# Varying a nanobody against a gamma-glutamylcyclotransferase family protein

The target is a gamma-glutamylcyclotransferase family protein: MLTIYVFVYGTLRAGESNDVARAAEARAIAQPRLIGEATLRGHLYDFGAYPGLVRDDTAQPVRGEVYEMVQALLPVLDEIEEVYPGEVGLFVREVCEIEVDGRRLSCFYYPIHADRATGLPRIESGDWVDHDRVRRERSTQ

The starting nanobody, numbered sequentially along its chain: QLQLVESGGGLVQAGGSMRLSCAASRNIDDYRVGWHRQAPGKQRELVAKIISPVTDYADSVKGRFTISRDNTKNTVYLQMNSLKVEDTAVYYCAARPFVSLRVYWGQGTQVTVSS

Predicted structure:
Amino acid sequence: MLTIYVFVYGTLRAGESNDVARAAEARAIAQPRLIGEATLRGHLYDFGAYPGLVRDDTAQPVRGEVYEMVQALLPVLDEIEEVYPGEVGLFVREVCEIEVDGRRLSCFYYPIHADRATGLPRIESGDWVDHDRVRRERSTQ
Amino acid sequence: QLQLVESGGGLVQAGGSMRLSCAASRNIDDYRVGWHRQAPGKQRELVAKIISPVTDYADSVKGRFTISRDNTKNTVYLQMNSLKVEDTAVYYCAARPFVSLRVYWGQGTQVTVSS
């Protein structure tokens, strides 16, 4: 069985709106396996309901999770991020090297280009889950 | 169940303008919304989409078409300016909840651009 690694930093994270485990369950695809927590240096921007990551190796860490999953789940993640052949979109699928659980893994992830973040607030903590938790608590008051 | 109803289509001269509306039966603030079109004998193609605050456009309409939304009316608009004969198509509104893969489609509205 072919497997891949994916780094998730936003709505695909555990407990978030597009949690990768729920995405797999919804399509009857094998559950992803959490490898561990990891970071990727860059700028995390707040689009309101979702974040966007711009890579920058000189910036502070952005917190995320690395999952091992079957290759069949990748098209589902593309659909969630609206990455389609020949269509314009905010997110792109790329590969990066991530150190996690004592290993260096080639991971798919979904960054944005810097020009798409113009004028948006930064999430200075680099932690979408914590930021989103605070946002949701505020909206229920 | 979400229902989408397009309106505003019709016949227009080349160079003219037209605004399409997509009225939703319920609040769609947390939806990704797009306009697609299908010309006779062609595949349906994305024209414009909005995932607030971001908008994106197909290259063929960039600078001429503008997608916008009025959340107080649960309505999304497509303003089409400088219309060309090749813009002739059935235009469809599509909405997808941010947290779901289910796509809701409207019935379509015909836009015909005459030279």

All structures and binding outcomes here are predicted rather than measured.

## Step 1: T55H and V99T

Q: Would you expect T55H with V99T to loosen the binder's hold?

A: No, the predicted hold is far tighter, and this variant becomes the parent, the design that substitutions build on. In the binder's CDR2, His55 gives up threonine's faint contact with target Arg116. In CDR3, Thr99 meets target Ser17 as valine did, and its hydroxyl may suit that polar neighbor. Binder Ser52 gains a backbone hydrogen bond to target Tyr50, while Phe98 leaves target Thr11. Neither substitution can be credited alone.

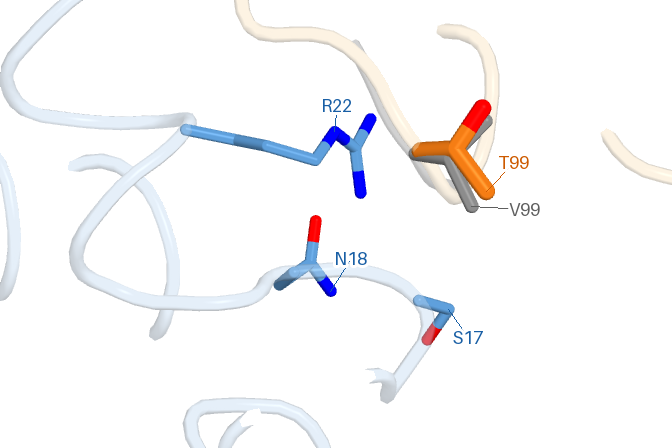
V99T, with the old side chain gray, the new one orange, and target Ser17, Asn18 and Arg22 blue. Throughout, dashed lines are the polar contacts of just the one model drawn; the text goes by what most predictions agree on, which may be fewer bonds.

## Step 2: D56S

Q: True or false: D56S weakens binding?

A: True, predicted binding is much weaker, so the parent stays. Asp56 in CDR2 rests against target Val88 and forms a salt bridge with Arg116. Serine may be too short to reach them, and the variant has no reliable placement.

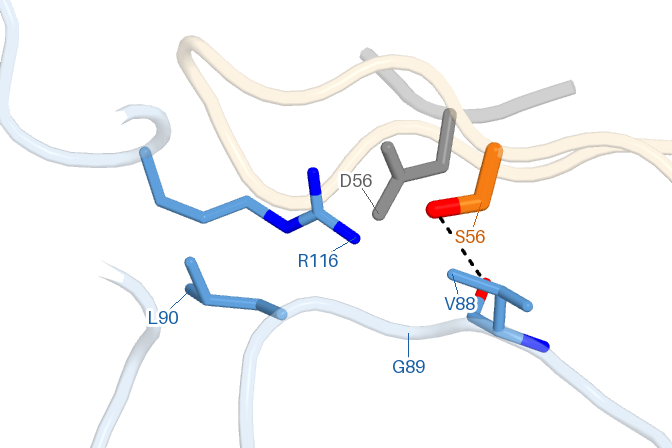
D56S beside target Val88, Leu90 and Arg116.

## Step 3: F98R and L101Q

Q: How does F98R with L101Q compare with the parent?

A: It probably falls far short, and is dropped. In the parent's CDR3, Phe98 touches target Ala49 and Tyr50, its backbone bonding to Asn18, while Leu101 lies against target Arg27, Glu79 and Ile80. Polar replacements plausibly spoil this packing, though their arrangement is uncertain.

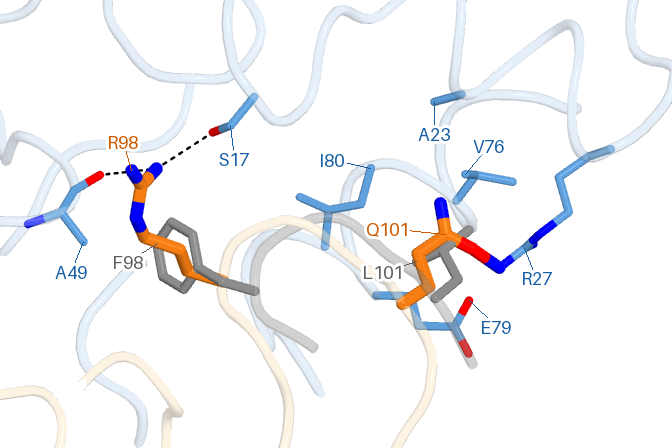
F98R and L101Q near target Arg27, Ala49, Glu79 and Ile80.

## Step 4: K49H and I51L

Q: Do K49H and I51L reduce the binder's hold?

A: Yes, the modelled hold drops sharply, and neither is kept. In CDR2, Lys49 pairs with target Glu82 and bonds to Val88's backbone, while Ile51 grips target Tyr50 through side chain and backbone. Histidine is shorter and mostly neutral, and leucine branches differently, so either could be responsible.

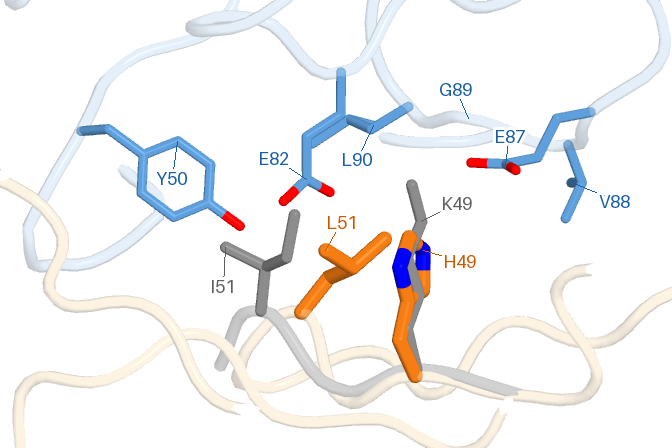
K49H and I51L laid onto the parent's pose, near target Tyr50, Glu82 and Val88.

## Step 5: R96A and S100T

Q: Would you expect R96A with S100T to loosen the grip?

A: Yes, it is predicted to loosen greatly, and the parent stands. Arg96 in CDR3 bonds to the target backbone at Glu79 and Ile80 and forms a salt bridge with Glu82. Alanine can do neither, making it the likelier cause, since binder Ser100 only grazes target Asn18.

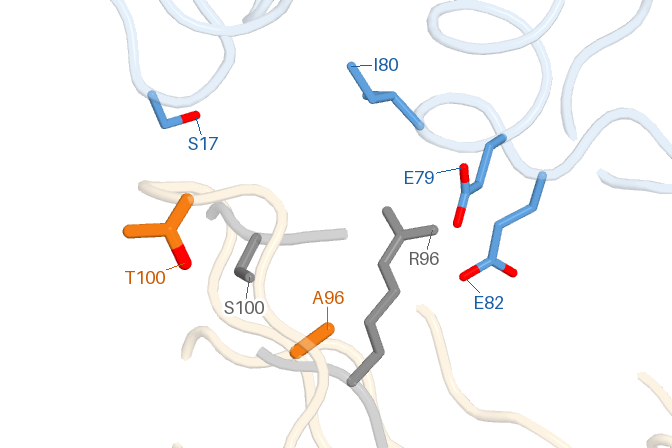
R96A and S100T with target Ser17, Glu79, Ile80 and Glu82.

## Step 6: I51L and F98Y

Q: True or false: I51L with F98Y makes a weaker binder?

A: True, far weaker by prediction, so both are discarded. Binder Ile51 and Phe98 both lean on target Tyr50. A shifted branch or an added hydroxyl might upset that fit, but no trustworthy complex emerges to show how.

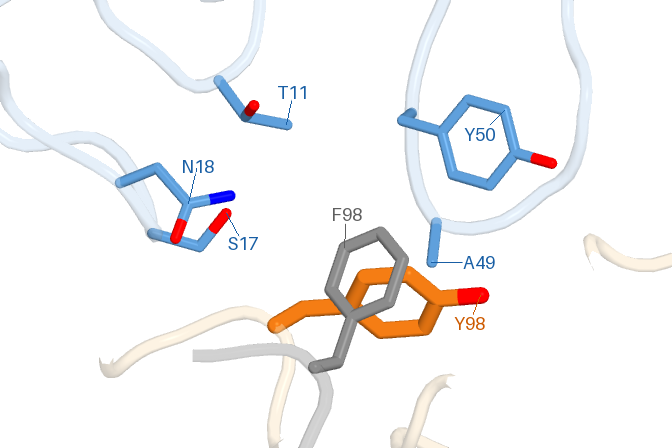
F98Y near target Asn18, Ala49 and Tyr50.

## Step 7: S52M

Q: How does S52M fare against the parent?

A: It probably does far worse, so serine stays. Binder Ser52 bonds to target Tyr50 through its backbone. Methionine could in principle do the same, but its bulk may displace the loop.

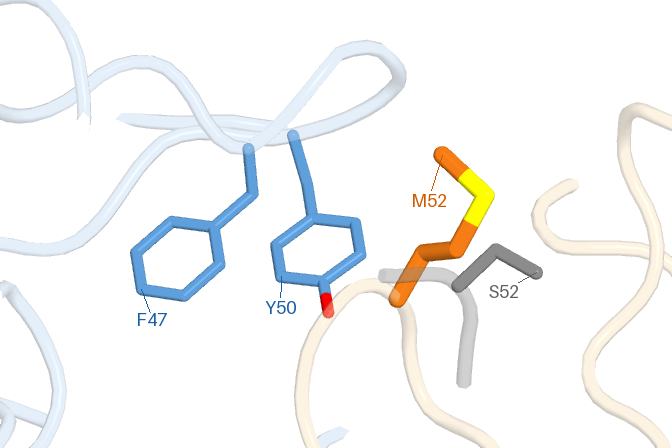
S52M beside target Phe47 and Tyr50.

## Step 8: S100Q

Q: May I ask whether S100Q reduces the hold?

A: No, the predicted hold becomes firmer, making this the new parent. Binder Ser100 brushes target Asn18, whereas Gln100 has no lasting partner, so its own contacts don't explain the gain. Elsewhere, binder Ile51 picks up target Glu82, Phe98 trades target Ala49 for Thr11, and Arg96 loses its bond to target Ile80.

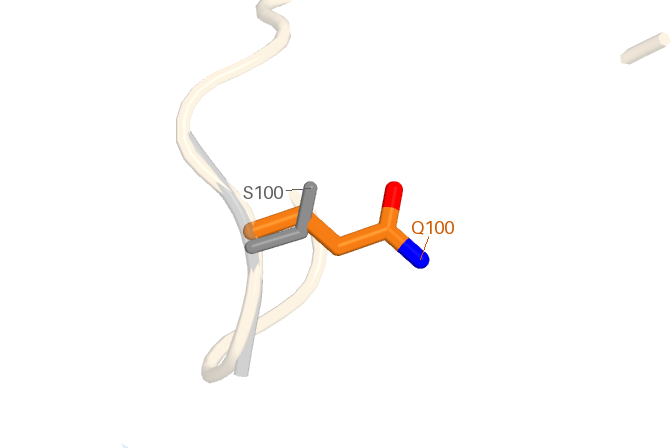
S100Q, with no target residue close enough to draw.

## Step 9: V54L and F98M

Q: Should V54L with F98M loosen the binder's hold?

A: Yes, the computed hold is much looser, and the parent remains. Binder Val54 touches target Phe47, and Phe98 sits against target Thr11 and Tyr50. Both replacements are hydrophobic, suggesting that shape matters at one site or both.

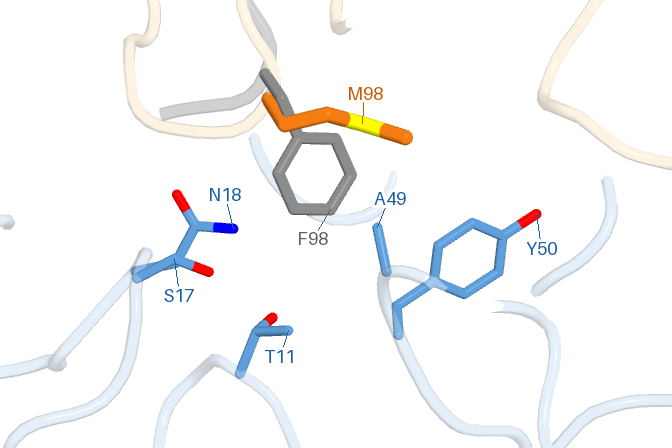
F98M near target Thr11 and Tyr50.

## Step 10: S52A and L101I

Q: True or false: S52A with L101I weakens binding?

A: True, expected binding falls steeply, and neither carries forward. Alanine removes a hydroxyl beside the binder's backbone bond to target Tyr50, while isoleucine reshapes the side chain facing target Arg27, Glu79 and Ile80. This step cannot separate their effects.

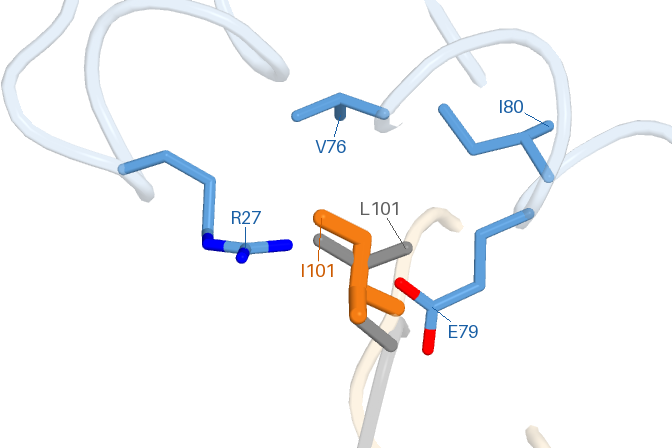
L101I facing target Arg27, Glu79 and Ile80.

## Step 11: S52T and R96E

Q: How does S52T with R96E measure up?

A: It probably trails far behind the parent, which stays. Binder Arg96 engages target Glu79's backbone and Glu82's negative charge, which glutamate would be expected to repel. Thr52 may also crowd the binder's bond to target Tyr50.

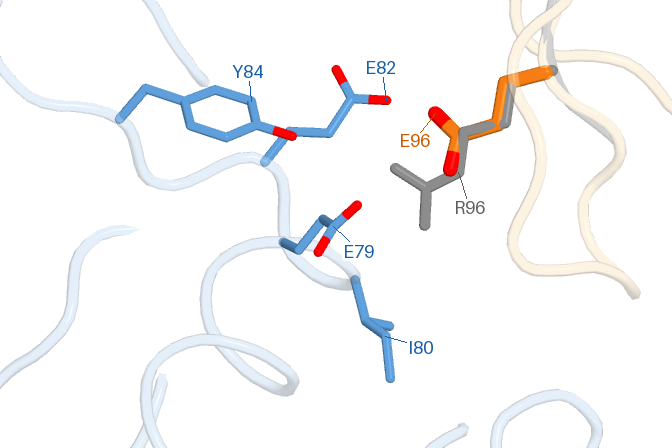
R96E laid onto the parent's pose, near target Glu79, Ile80 and Glu82.

## Step 12: L101I

Q: Does L101I alone reduce the hold?

A: Yes, the predicted loss is large, so leucine stays. Binder Leu101 fits against Arg27, Glu79 and Ile80 on the target's helices, where branching nearer the backbone may fit poorly. This could account for step 10, leaving S52A unresolved.

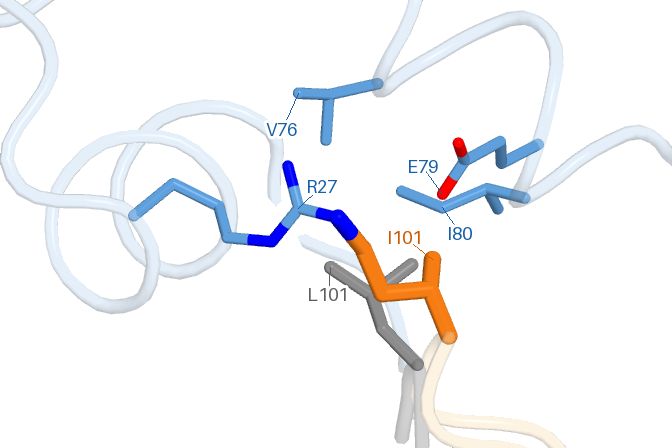
L101I among target Arg27, Val76, Glu79 and Ile80.

## Step 13: K49I and F98Q

Q: Would you expect K49I with F98Q to loosen the grip?

A: Yes, the modelled grip is far looser, and both are dropped. Isoleucine cannot supply binder Lys49's salt bridge to target Glu82 or its hydrogen bond to Val88. Glutamine lacks the ring that meets target Thr11 and Tyr50. Either loss might suffice.

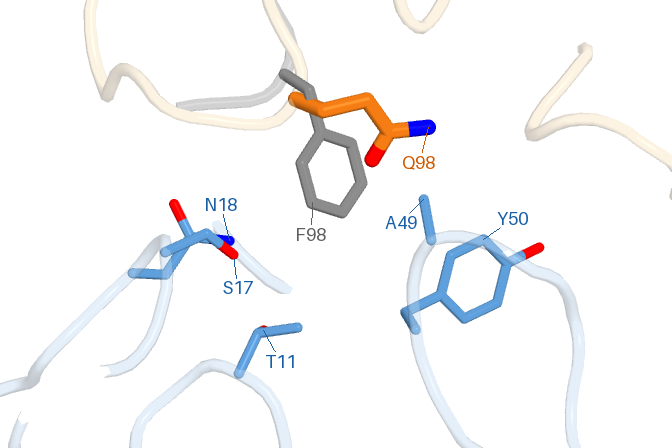
F98Q near target Thr11 and Tyr50.

## Step 14: P53Y and T99D

Q: True or false: P53Y with T99D makes a weaker binder?

A: True, it is predicted to be much weaker, leaving the parent unchanged. Binder Pro53 rests on target Phe47, and Thr99 on target Ser17. Tyrosine's bulk, aspartate's charge or both may be unwelcome.

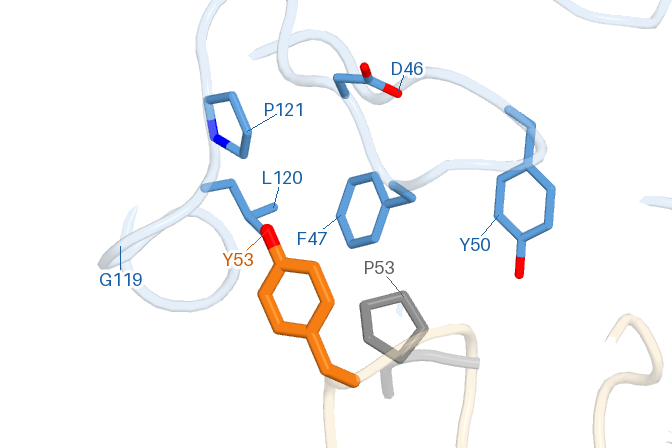
P53Y beside target Phe47, Tyr50 and Leu120.

## Step 15: F98Y

Q: How does F98Y alone compare with the parent?

A: It probably underperforms by a wide margin, so phenylalanine stays. Binder Tyr98 keeps target Tyr50 but loses Thr11, and binder Lys49 and Asp56 both let go of target Val88. One hydroxyl seems to disturb the wider interface, so step 6 need not implicate I51L.

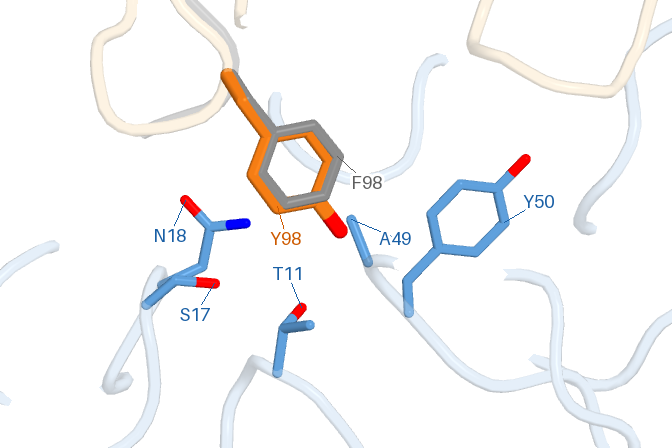
F98Y near target Thr11 and Tyr50.

## Step 16: P53K

Q: Does P53K lessen the binder's hold?

A: Yes, the computed hold is greatly reduced, and proline is retained. Binder Pro53 lies against target Phe47, whereas the lysine variant finds no convincing placement. Proline's compact ring may both fit that aromatic surface and shape CDR2.

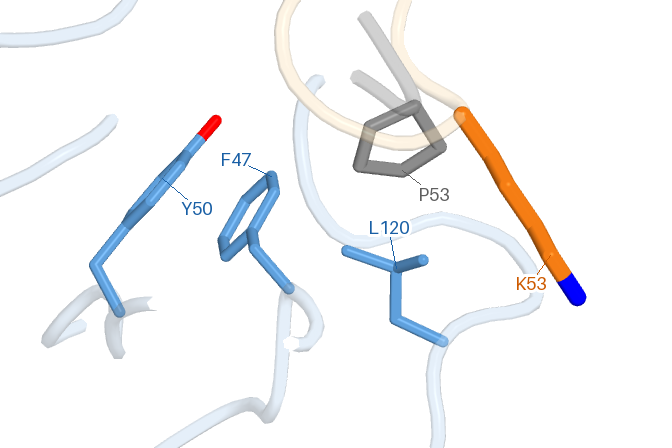
P53K beside target Phe47, Tyr50 and Leu120.

## Step 17: V54L

Q: Would you expect V54L alone to loosen the hold?

A: Yes, the predicted hold is far looser, so valine stays. Binder Val54 contacts target Phe47, where there may be no room for an extra carbon. This could explain step 9 without F98M.

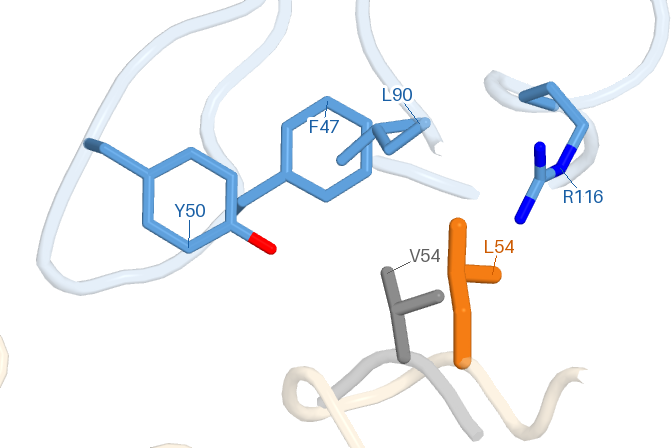
V54L near target Phe47 and Leu90.

## Step 18: D56L and T99S

Q: True or false: D56L with T99S weakens binding?

A: False, predicted binding is stronger, and both are kept. Binder position 56 trades its salt bridge and its contact with target Val88 for packing against target Gly89, Leu90 and Arg116. Alongside D56S, this suggests that reach matters more than charge, although Ser99, still touching target Ser17, may contribute. Binder Arg32 and Arg96 add contacts with target Glu82 and Ile80 respectively, while binder Lys49 releases target Val88 and Ile51 leaves target Glu82.

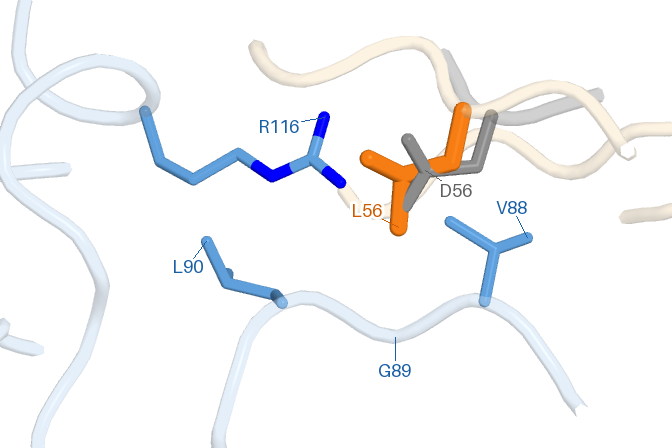
D56L beside target Gly89, Leu90 and Arg116.

## The design with T55H, D56L, V99S and S100Q

The best design comes from step 18 and is predicted to bind far better than the start, with a confidently modelled interface: QLQLVESGGGLVQAGGSMRLSCAASRNIDDYRVGWHRQAPGKQRELVAKIISPVHLYADSVKGRFTISRDNTKNTVYLQMNSLKVEDTAVYYCAARPFSQLRVYWGQGTQVTVSS

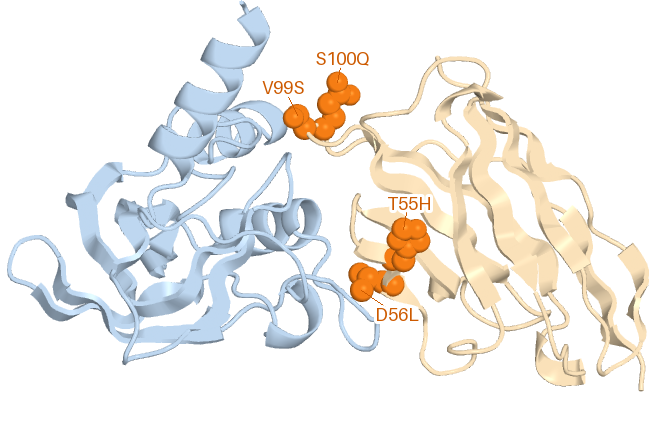
The final complex, with the target pale blue, the binder pale orange and side chains that differ from the start as orange spheres.

## What this target wants

The predictions favor positive charges at binder positions 32, 49 and 96, gathered around target Glu82. They also favor closely fitted hydrophobic side chains: Ile51 and Phe98 on target Tyr50, Pro53 and Val54 on target Phe47, and Leu101 against the target's helices. A small serine suits binder position 52, whose backbone bonds to target Tyr50.

The binder has more freedom elsewhere. Glutamine is favored at 100 without steady contact, while His55, Leu56 and a small hydroxyl-bearing residue at 99 are supported only through paired substitutions.

The predictions argue against serine at 56, methionine at 52, lysine at 53 and, less directly, removing the positive charges. Even conservative substitutions deserve caution, since V54L, F98Y and L101I each bring a large predicted loss alone.